Nanobody mutations against a diguanylate cyclase

The target was a diguanylate cyclase from the Rhizobium/Agrobacterium group.

Target sequence: MPYLQSQHFRKTEERLTYGWAAPSPVQMEVANLTADPLTGFANLKEFYRLGSPLVGTCLSEGASCAVAIVDIDHFRRLNDTHCEETIAEVLKAIAAKLDAACGGGRHLLARLDDEEFGLLLVGFDGAAATDFCEKLRLEIADMRIASGDNHFSITVSIGLAEVYGPETFDNYLNAAEQFLFMAKSFGRNQVFSDHTVVLQAVG

Starting nanobody, numbered sequentially along the chain: QWQLVESGGGLVQAGGSLRLSCTASGFKVSRSEVGWYRQTAGNEREWVAFIDFFDDTDYADSVKGRFTISRDNAKNTVYLQMNSLKPEDTAVYYCAARHVWSGQESWGQGTPVTVSS

Structure prediction before any mutation:
């Protein structure tokens, strides 16, 4: 006998477009519900609200774009060995690097959860986005972060998917997440994308 | 692989409270829609509570005002706070999740709750 699906599971885009009205902007205090208070970047909900149409715009204009997920390596160890204030400084330092690299343009920057950032890079084909993420990864690795009398370094792993085709935003995010899992599985502190898979096969 | 594990069930007197936990491994609850369901012997599983990808919640009429679903992303856990429990809330409680980006679904094995009069 086939298993009946729950009536309450549906696609994210259907939730945005069917008549469950978003609460009024006043009721939701939209500024507090659209941005991460620590970094000022879009939160996850805002990332979807802006990102899905932006991908659609890129495809309709024939513009290149790519989706990246940036994840802090060994974040649990960082939390276990540093105070909350130091962790907040790490997150703000990463956000500052991201903002300096691609803030203010057509790009979209988000904090997805405690240790992950999302990027939608407009005007970047897969090769350019991969090179950009590699430069970003190296800049983050070069940061020296103070903790009391000592300094430490952090690294990130990045999964990246090029946008070119009639896929949903969810599918591109899933692809980027899969590349991120590969980056972590192969030793962390690296970028995985379609353009990097050949290098792993040679090794 | 992807797993959900419920905990927190047990025996409680009518009018009491329990908090159920649903901890995920292999995927993030922050990337998921999560529901609580319950089942009594000889009956079909019934929906109880739901939290969507954007943290909007919904409840079955029989539990509105008494039950609260919430999510703690740092612990990768979804909770069902059950207050003002009644004997008719006695059931095995299940959580289920759908990872939004992949569309994959998973079910827990259930945690029994008994509410005595």
């Amino acid at each position: 006998m086939p298993y009946l699906q729950s009536q309450h599971f549906r696609k994210t885009e259907e939730r945005l477009t069917y008549g469950w009205a978003a609460p009024s902007p006043v009721q939701m205090e939209v500024a507090n519900l659209t941005a991460d208070p620590l970094t000022g970047f879009a939160n996850l909900k805002e990332f979807y609200r802006l990102g899905s149409p932006l991908v659609g715009t890129c495809l309709s204009e024939g513009a290149s774009c790519a989706v990246a997920i940036v994840d802090i390596d060994h974040f649990r160890r960082l939390n276990d060995t540093h105070c909350e204030e130091t962790i907040a400084e790490v997150l703000k330092a990463i956000a500052a690097k991201l903002d300096a690299a691609c803030g203010g343009g057509r790009h979209l920057l988000a904090r997805l959860d405690d240790e992950e950032f999302g990027l939608l890079l407009v005007g970047f084909d897969g090769a350019a986005a991969t090179d950009f993420c590699e430069k970003l990864r190296l800049e983050i690795a070069d940061m020296r972060i103070a903790s009391g009398d000592n300094h430490f370094s952090i690294t990130v792993s990045i999964g990246l998917a090029e946008v070119y085709g009639p896929e949903t935003f969810d599918n591109y995010l899933n692809a980027a997440e899969q590349f991120l899992f590969m980056a972590k599985s192969f030793g962390r502190n690296q970028v995985f994308s379609d353009h990097t898979v050949v290098l792993q096969a040679v090794g | 692989q992807w797993q959900l594990v419920e905990s927190g069930g047990g025996l409680v007197q009518a009018g009491g409270s329990l908090r159920l936990s649903c901890t995920a491994s292999g995927f993030k609850v922050s990337r998921s829609e999560v529901g609580w369901y319950r089942q009594t012997a000889g009956n079909e599983r019934e929906w109880v509570a739901f939290i969507d990808f954007f943290d909007d919640t919904d409840y079955a009429d029989s539990v509105k005002g008494r039950f609260t679903i919430s999510r703690d992303n740092a612990k990768n856990t979804v909770y069902l706070q059950m207050n003002s429990l009644k004997p008719e809330d006695t059931a095995v409680y299940y959580c289920a999740a759908r990872h939004v980006w992949s569309g994959q679904e998973s079910w827990g094995q259930g945690t029994p709750v008994t509410v005595s009069s």

All structures and binding outcomes here were predicted by computation, and none was measured in an experiment.

1. Mutant R98E, in the binder's CDR3, was classified as about neutral for predicted affinity. R98 had rested against target F9, whereas the glutamate found no stable partner. The binder shifted, losing some contacts, including the hydrogen bond from its W101 to target Y48, and gaining others, including a salt bridge from its D55 to target K45. These changes may have offset each other. The starting design remained the template, meaning the best design so far, on which each new mutant was built.

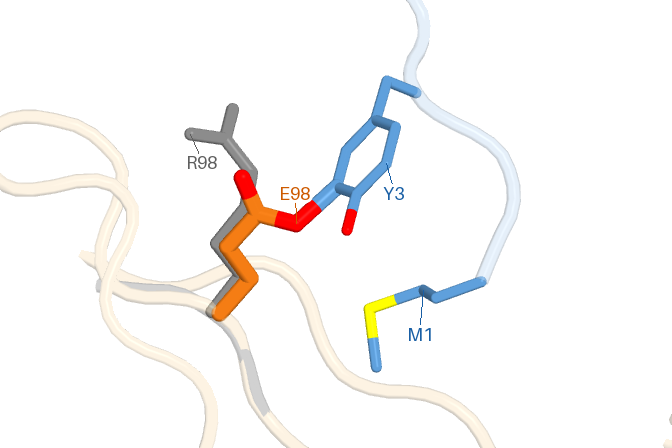
R98E near target M1 and Y3, with the old binder overlaid on the new pose (old side chain gray, new one orange, target residues blue). Only one of the repeated predictions is pictured each time, with dashes for its possible hydrogen bonds; only those that persist from model to model count as bonds in the text.

2. The F53Y variant, in CDR2, was predicted to be a far worse binder than the template. F53 had packed against target T12, L44 and Y48, and with tyrosine the binder could not be placed reliably. The added hydroxyl may have been too long or too polar for this largely hydrophobic patch.

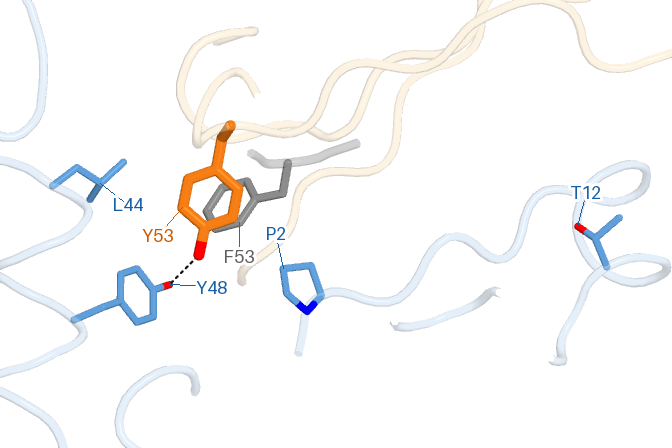
F53Y with target P2, T12, L44 and Y48.

3. Two mutations were made together in CDR3, R98Y and W101H, and the outcome was a large decline in predicted binding. R98 had contacted target F9. W101 had hydrogen-bonded to target Y48 and lain against target I69, D170, L173, N174 and E177. The mutant gave no dependable complex. Histidine offers much less surface than tryptophan, a plausible cause, but the effects of the two mutations could not be separated.

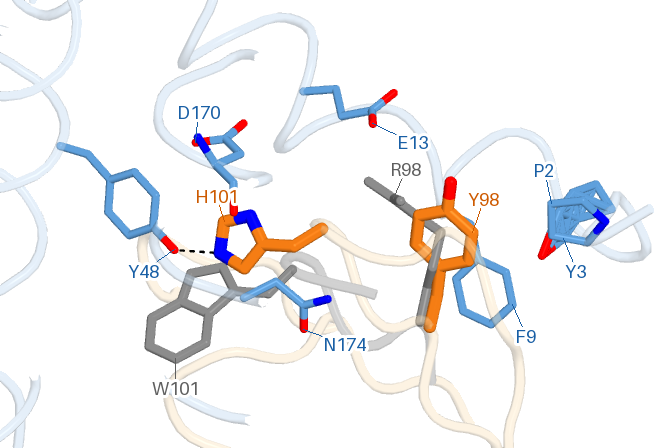
R98Y and W101H with target residues including F9, Y48, D170 and N174.

4. Put simply, E105S was predicted to leave the binder sticking about as tightly as before. Neither glutamate nor serine at this CDR3 position held a lasting contact with the target. Although the pose moved, the negative charge appeared to matter little, and the template was unchanged.

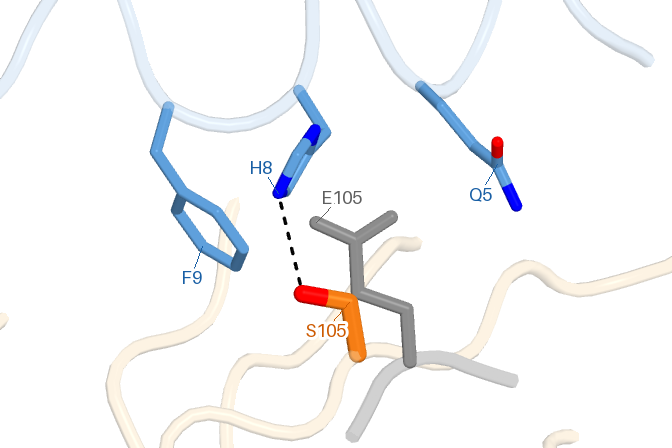
E105S with target Q5, H8 and F9.

5. Mutant T57I, in CDR2, was classified as roughly neutral for computed affinity. T57 had no stable target contact, and isoleucine gained none in the shifted pose. A more hydrophobic side chain generally helps only when it has a surface to bury against, which this one seemed to lack. The mutation was not kept.

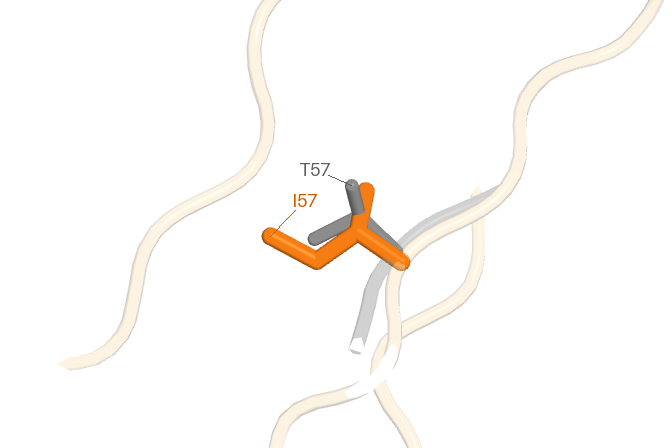
T57I, with the old binder overlaid on the new pose and no target residue near enough to draw.

6. The E33D variant, in CDR1, was predicted to be a better binder than the template. E33 had packed against target F9. Aspartate kept that contact and added a salt bridge to target R15. Shortening the side chain by one methylene preserved the charge and may have positioned the carboxylate better for the arginine. The E33D mutant became the template.

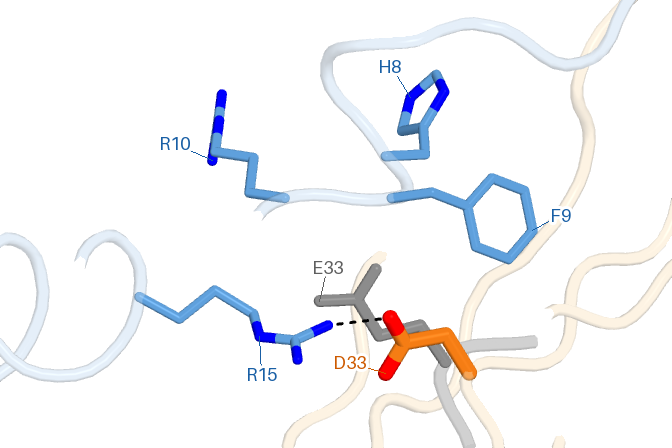
E33D with target H8, F9, R10 and R15.

7. The mutation D33Y was made, and predicted binding fell steeply. Where D33 had engaged target F9 and R15, the tyrosine mutant had no trustworthy bound arrangement. An aromatic ring can in principle stack with phenylalanine or arginine, but here its bulk may have been difficult to accommodate.

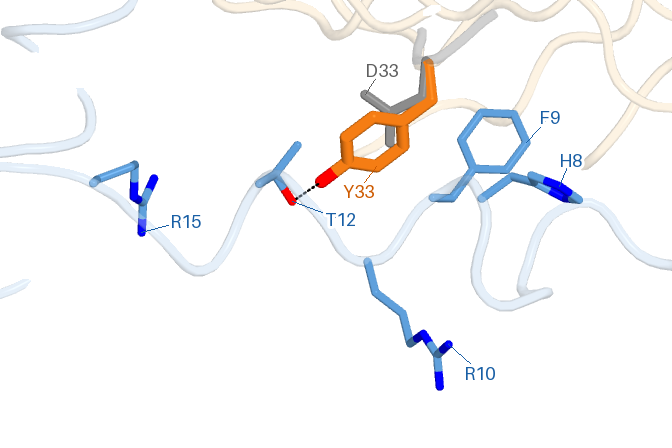
D33Y with target H8, F9, R10, T12 and R15.

8. D33W made the binder stick far less tightly in the prediction. The largest side chain replaced the small acid that had contacted target F9 and R15, and no convincing complex emerged. Taken with the tyrosine result, this suggested limited room at binder position 33, although both mutations also removed the charge.

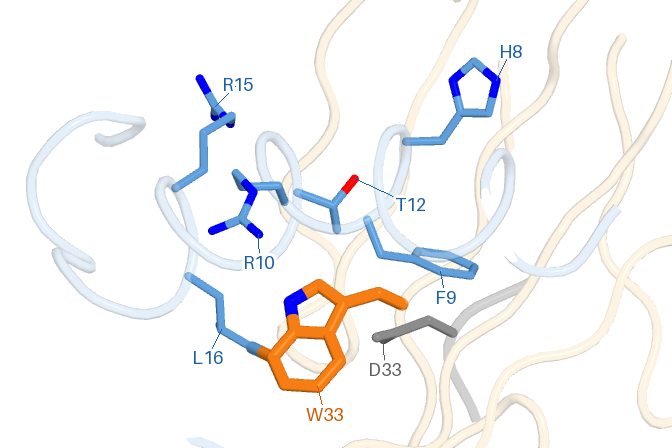
D33W with target residues including F9, R15 and L16.

9. Mutant D33M was classified as strongly reducing predicted affinity. The binder again lacked a reliable pose, so nothing could be said about what replaced the aspartate's contacts with target F9 and R15. Methionine is flexible and unbranched, so the difficulty went beyond rigid rings. Its length, its hydrophobicity or the missing charge could each have contributed.

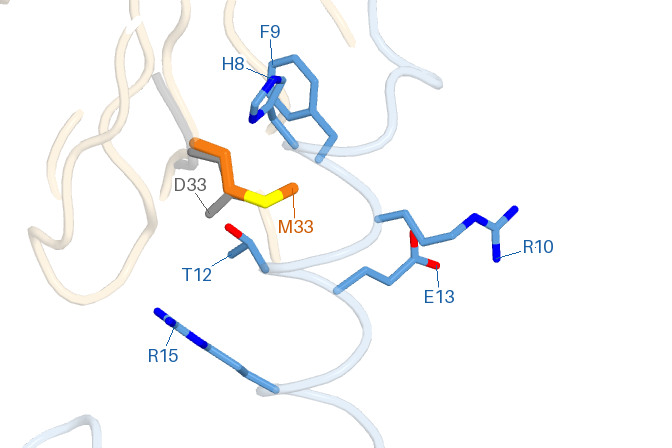
D33M with target residues including F9, E13 and R15.

10. The S30Y variant, in CDR1, was modelled as a much poorer binder than the template. S30 had hydrogen-bonded to target D113, whereas tyrosine only lay against it. The binder moved, and its K28 lost salt bridges to target D113, E115 and E116. New contacts from binder Y37, R45 and D52 to target F9, Y3 and R15, respectively, did not compensate. The ring probably displaced CDR1 from the acidic patch.

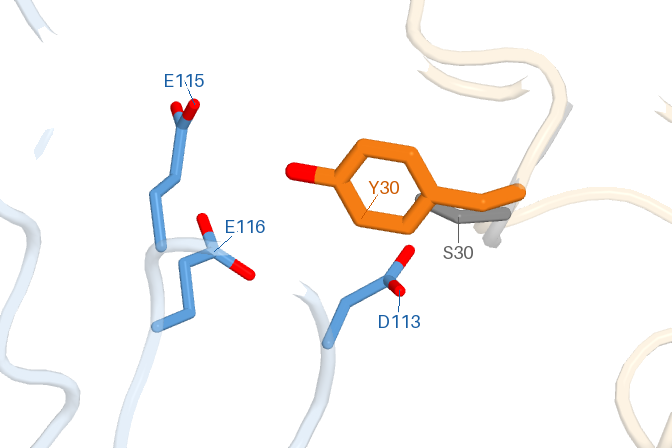
S30Y with target D113, E115 and E116.

11. The mutation W101K was introduced into CDR3, and the outcome was a large drop in computed binding. The tryptophan had hydrogen-bonded to target Y48 and covered target I69 and the helical residues D170, L173, N174 and E177. With lysine, the binder's placement was uncertain. A positive charge might seem suited to the nearby acids, but a thin, flexible chain apparently could not replace the broad indole ring.

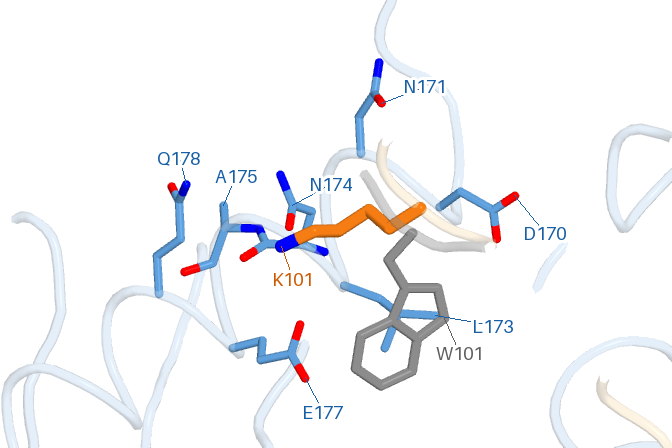
W101K overlaid on the earlier design's pose, with target residues including D170, L173, N174 and E177.

12. In short, F54Q was expected to make the binder hold the target less tightly. In CDR2, F54 had contacted target T12, L16, L44, K45 and Y48, of which glutamine retained only K45. As the pose shifted, the salt bridges from binder R31 to target D113 and from binder D56 to target K45 also disappeared. A polar amide was probably a poor substitute for a ring against these leucine and tyrosine side chains.

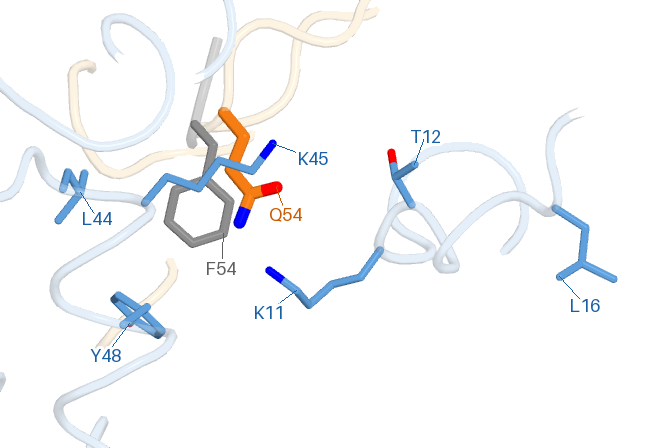
F54Q with target K11, T12, L16, L44, K45 and Y48.

13. Mutant D33S was classified as about neutral for predicted affinity. Serine lost the contacts with target F9 and R15, and the binder settled differently. Among other changes, its H99 lost a hydrogen bond to target E177, while its V100 gained packing against target Y48. The salt bridge to target R15 was therefore dispensable, which pointed to large hydrophobic side chains, more than lost charge, as the earlier problem at position 33. The template kept D33.

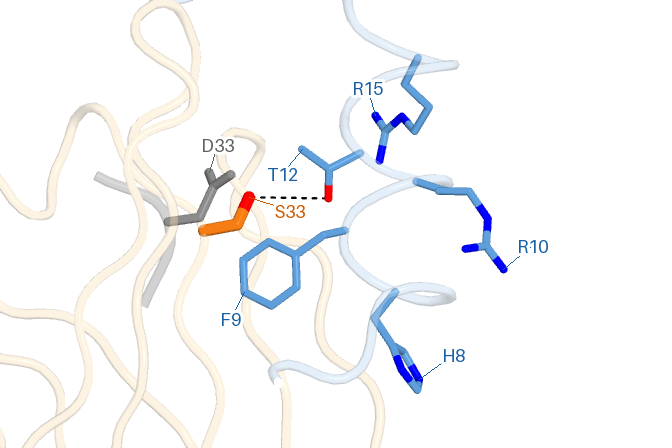
D33S with target H8, F9, R10, T12 and R15.

14. The F53M variant was predicted to bind better than the template. Methionine packed against target L44 and Y48, just as phenylalanine had, while the pose shifted and binder W101 lost contact with target D170. These contacts did not explain the gain. A flexible, nonpolar chain may simply have fitted the helix surface better than either phenylalanine or tyrosine. The template now carried E33D and F53M.

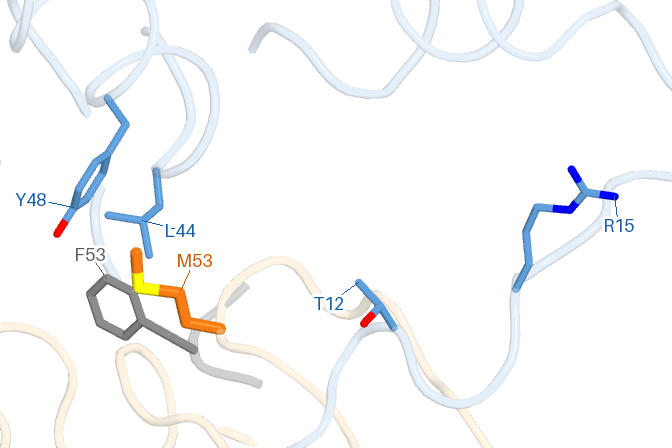
F53M with target T12, R15, L44 and Y48.

15. The mutation D58T was made in CDR2, with essentially no change in predicted binding. D58 had only grazed target R10, K11 and R15, and threonine made no lasting contact. In the shifted pose, binder F50 exchanged target F9 for L16. The aspartate seemed to gain little from those basic residues, and the template stayed as it was.

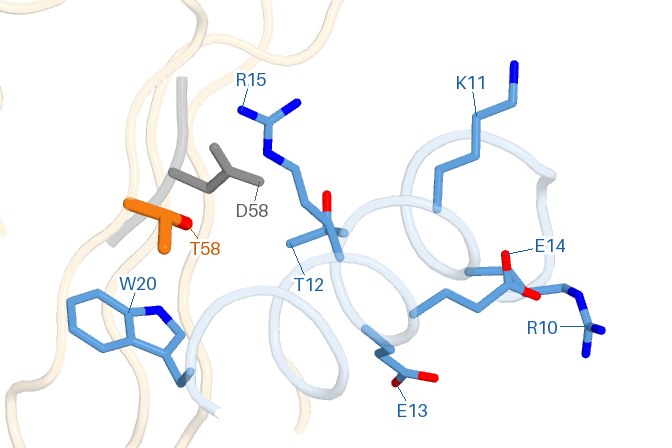
D58T with target residues including R10, K11 and R15.

16. Put simply, V34K loosened the binder's predicted hold on the target. This CDR1 valine had only brushed target F9, and lysine had no stable partner in the altered pose. So marginal a contact hardly explained the decline. This position usually points into a nanobody's core, so a charge there may have disturbed the support for the loop.

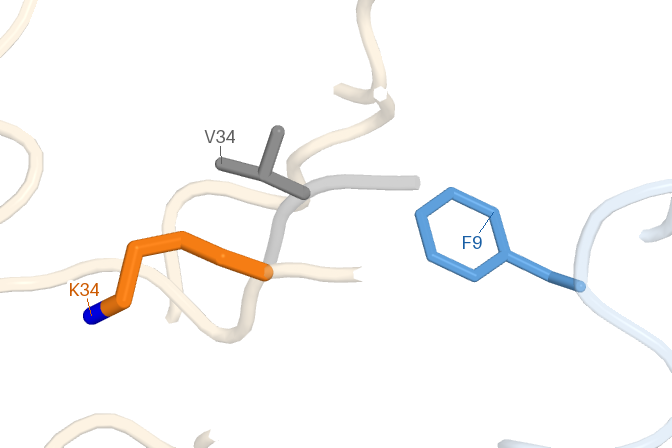
V34K with target F9.

17. The double mutant T57I and D58T was classified as about neutral for modelled affinity. Binder position 57 had no steady contact before or after, and position 58 lost its faint contact with target R10, K11 and R15. The pose moved, but two individually neutral mutations stayed neutral together, and the pair was not adopted.

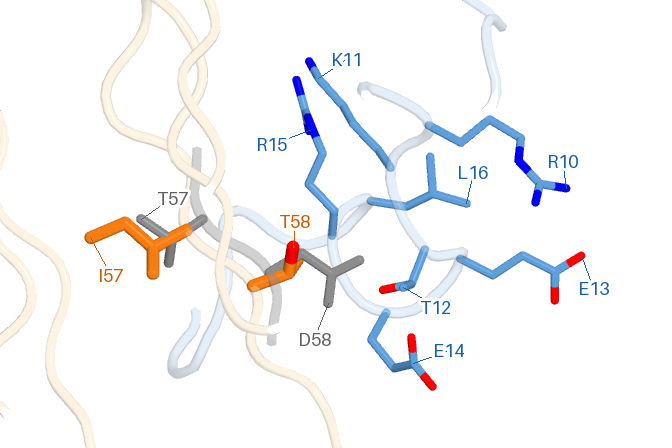
T57I and D58T with target residues R10 through L16.

18. The variant combining R31Y and D58T was predicted to be a better binder than the template. In CDR1, R31 had formed salt bridges with target E116 and E177. Tyrosine instead packed against target L44, L112 and D113 and hydrogen-bonded to target E116. T58 lost the aspartate's marginal contacts, and in the shifted pose binder W101 regained target D170. Because D58T alone had been neutral on this template, R31Y probably supplied the gain, by covering hydrophobic surface while keeping a polar link. Both mutations were retained.

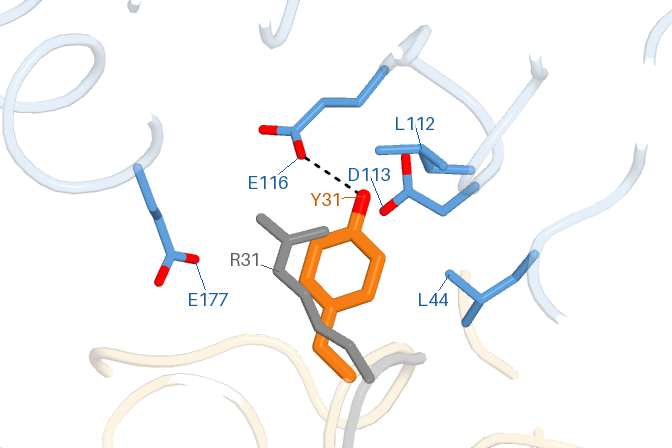
R31Y with target L44, L112, D113, E116 and E177.

The best design overall carried R31Y, E33D, F53M and D58T. It was predicted to bind far better than the starting nanobody, with a confidently modelled interface.

Final sequence: QWQLVESGGGLVQAGGSLRLSCTASGFKVSYSDVGWYRQTAGNEREWVAFIDMFDDTTYADSVKGRFTISRDNAKNTVYLQMNSLKPEDTAVYYCAARHVWSGQESWGQGTPVTVSS

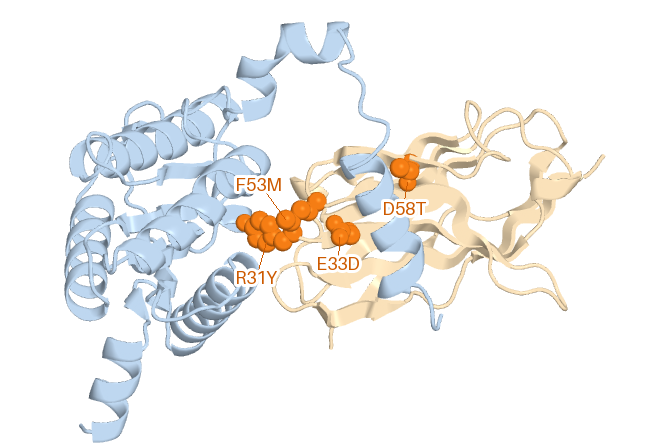
The whole final complex, with the target pale blue, the binder pale orange and side chains that differ from the start as orange spheres.

For this target, the predictions favored hydrophobic packing bordered by polar contacts. In CDR3, binder W101 supplied a broad ring against target I69 and the helix from D170 to E177, plus a hydrogen bond to target Y48, while binder H99 hydrogen-bonded to target E177. In CDR2, a flexible methionine at 53 and a phenylalanine at 54 covered target L44 and Y48, and binder D56 paired with target K45. The target's acidic stretch from D113 to E116 was met by the binder's positive K28, its small hydrogen-bonding S30, a backbone hydrogen bond from framework A74, and Y31, which also reached the neighboring leucines.

Binder position 33 did best with a small polar residue, aspartate or serine, although D33 was not among the final design's steady contacts. Positions 57, 58, 98 and 105 tolerated the single mutations tried. The predictions disfavored large hydrophobic residues at 33, tyrosine at 30 or 53, glutamine in place of the ring at 54, and lysine at 34 or 101.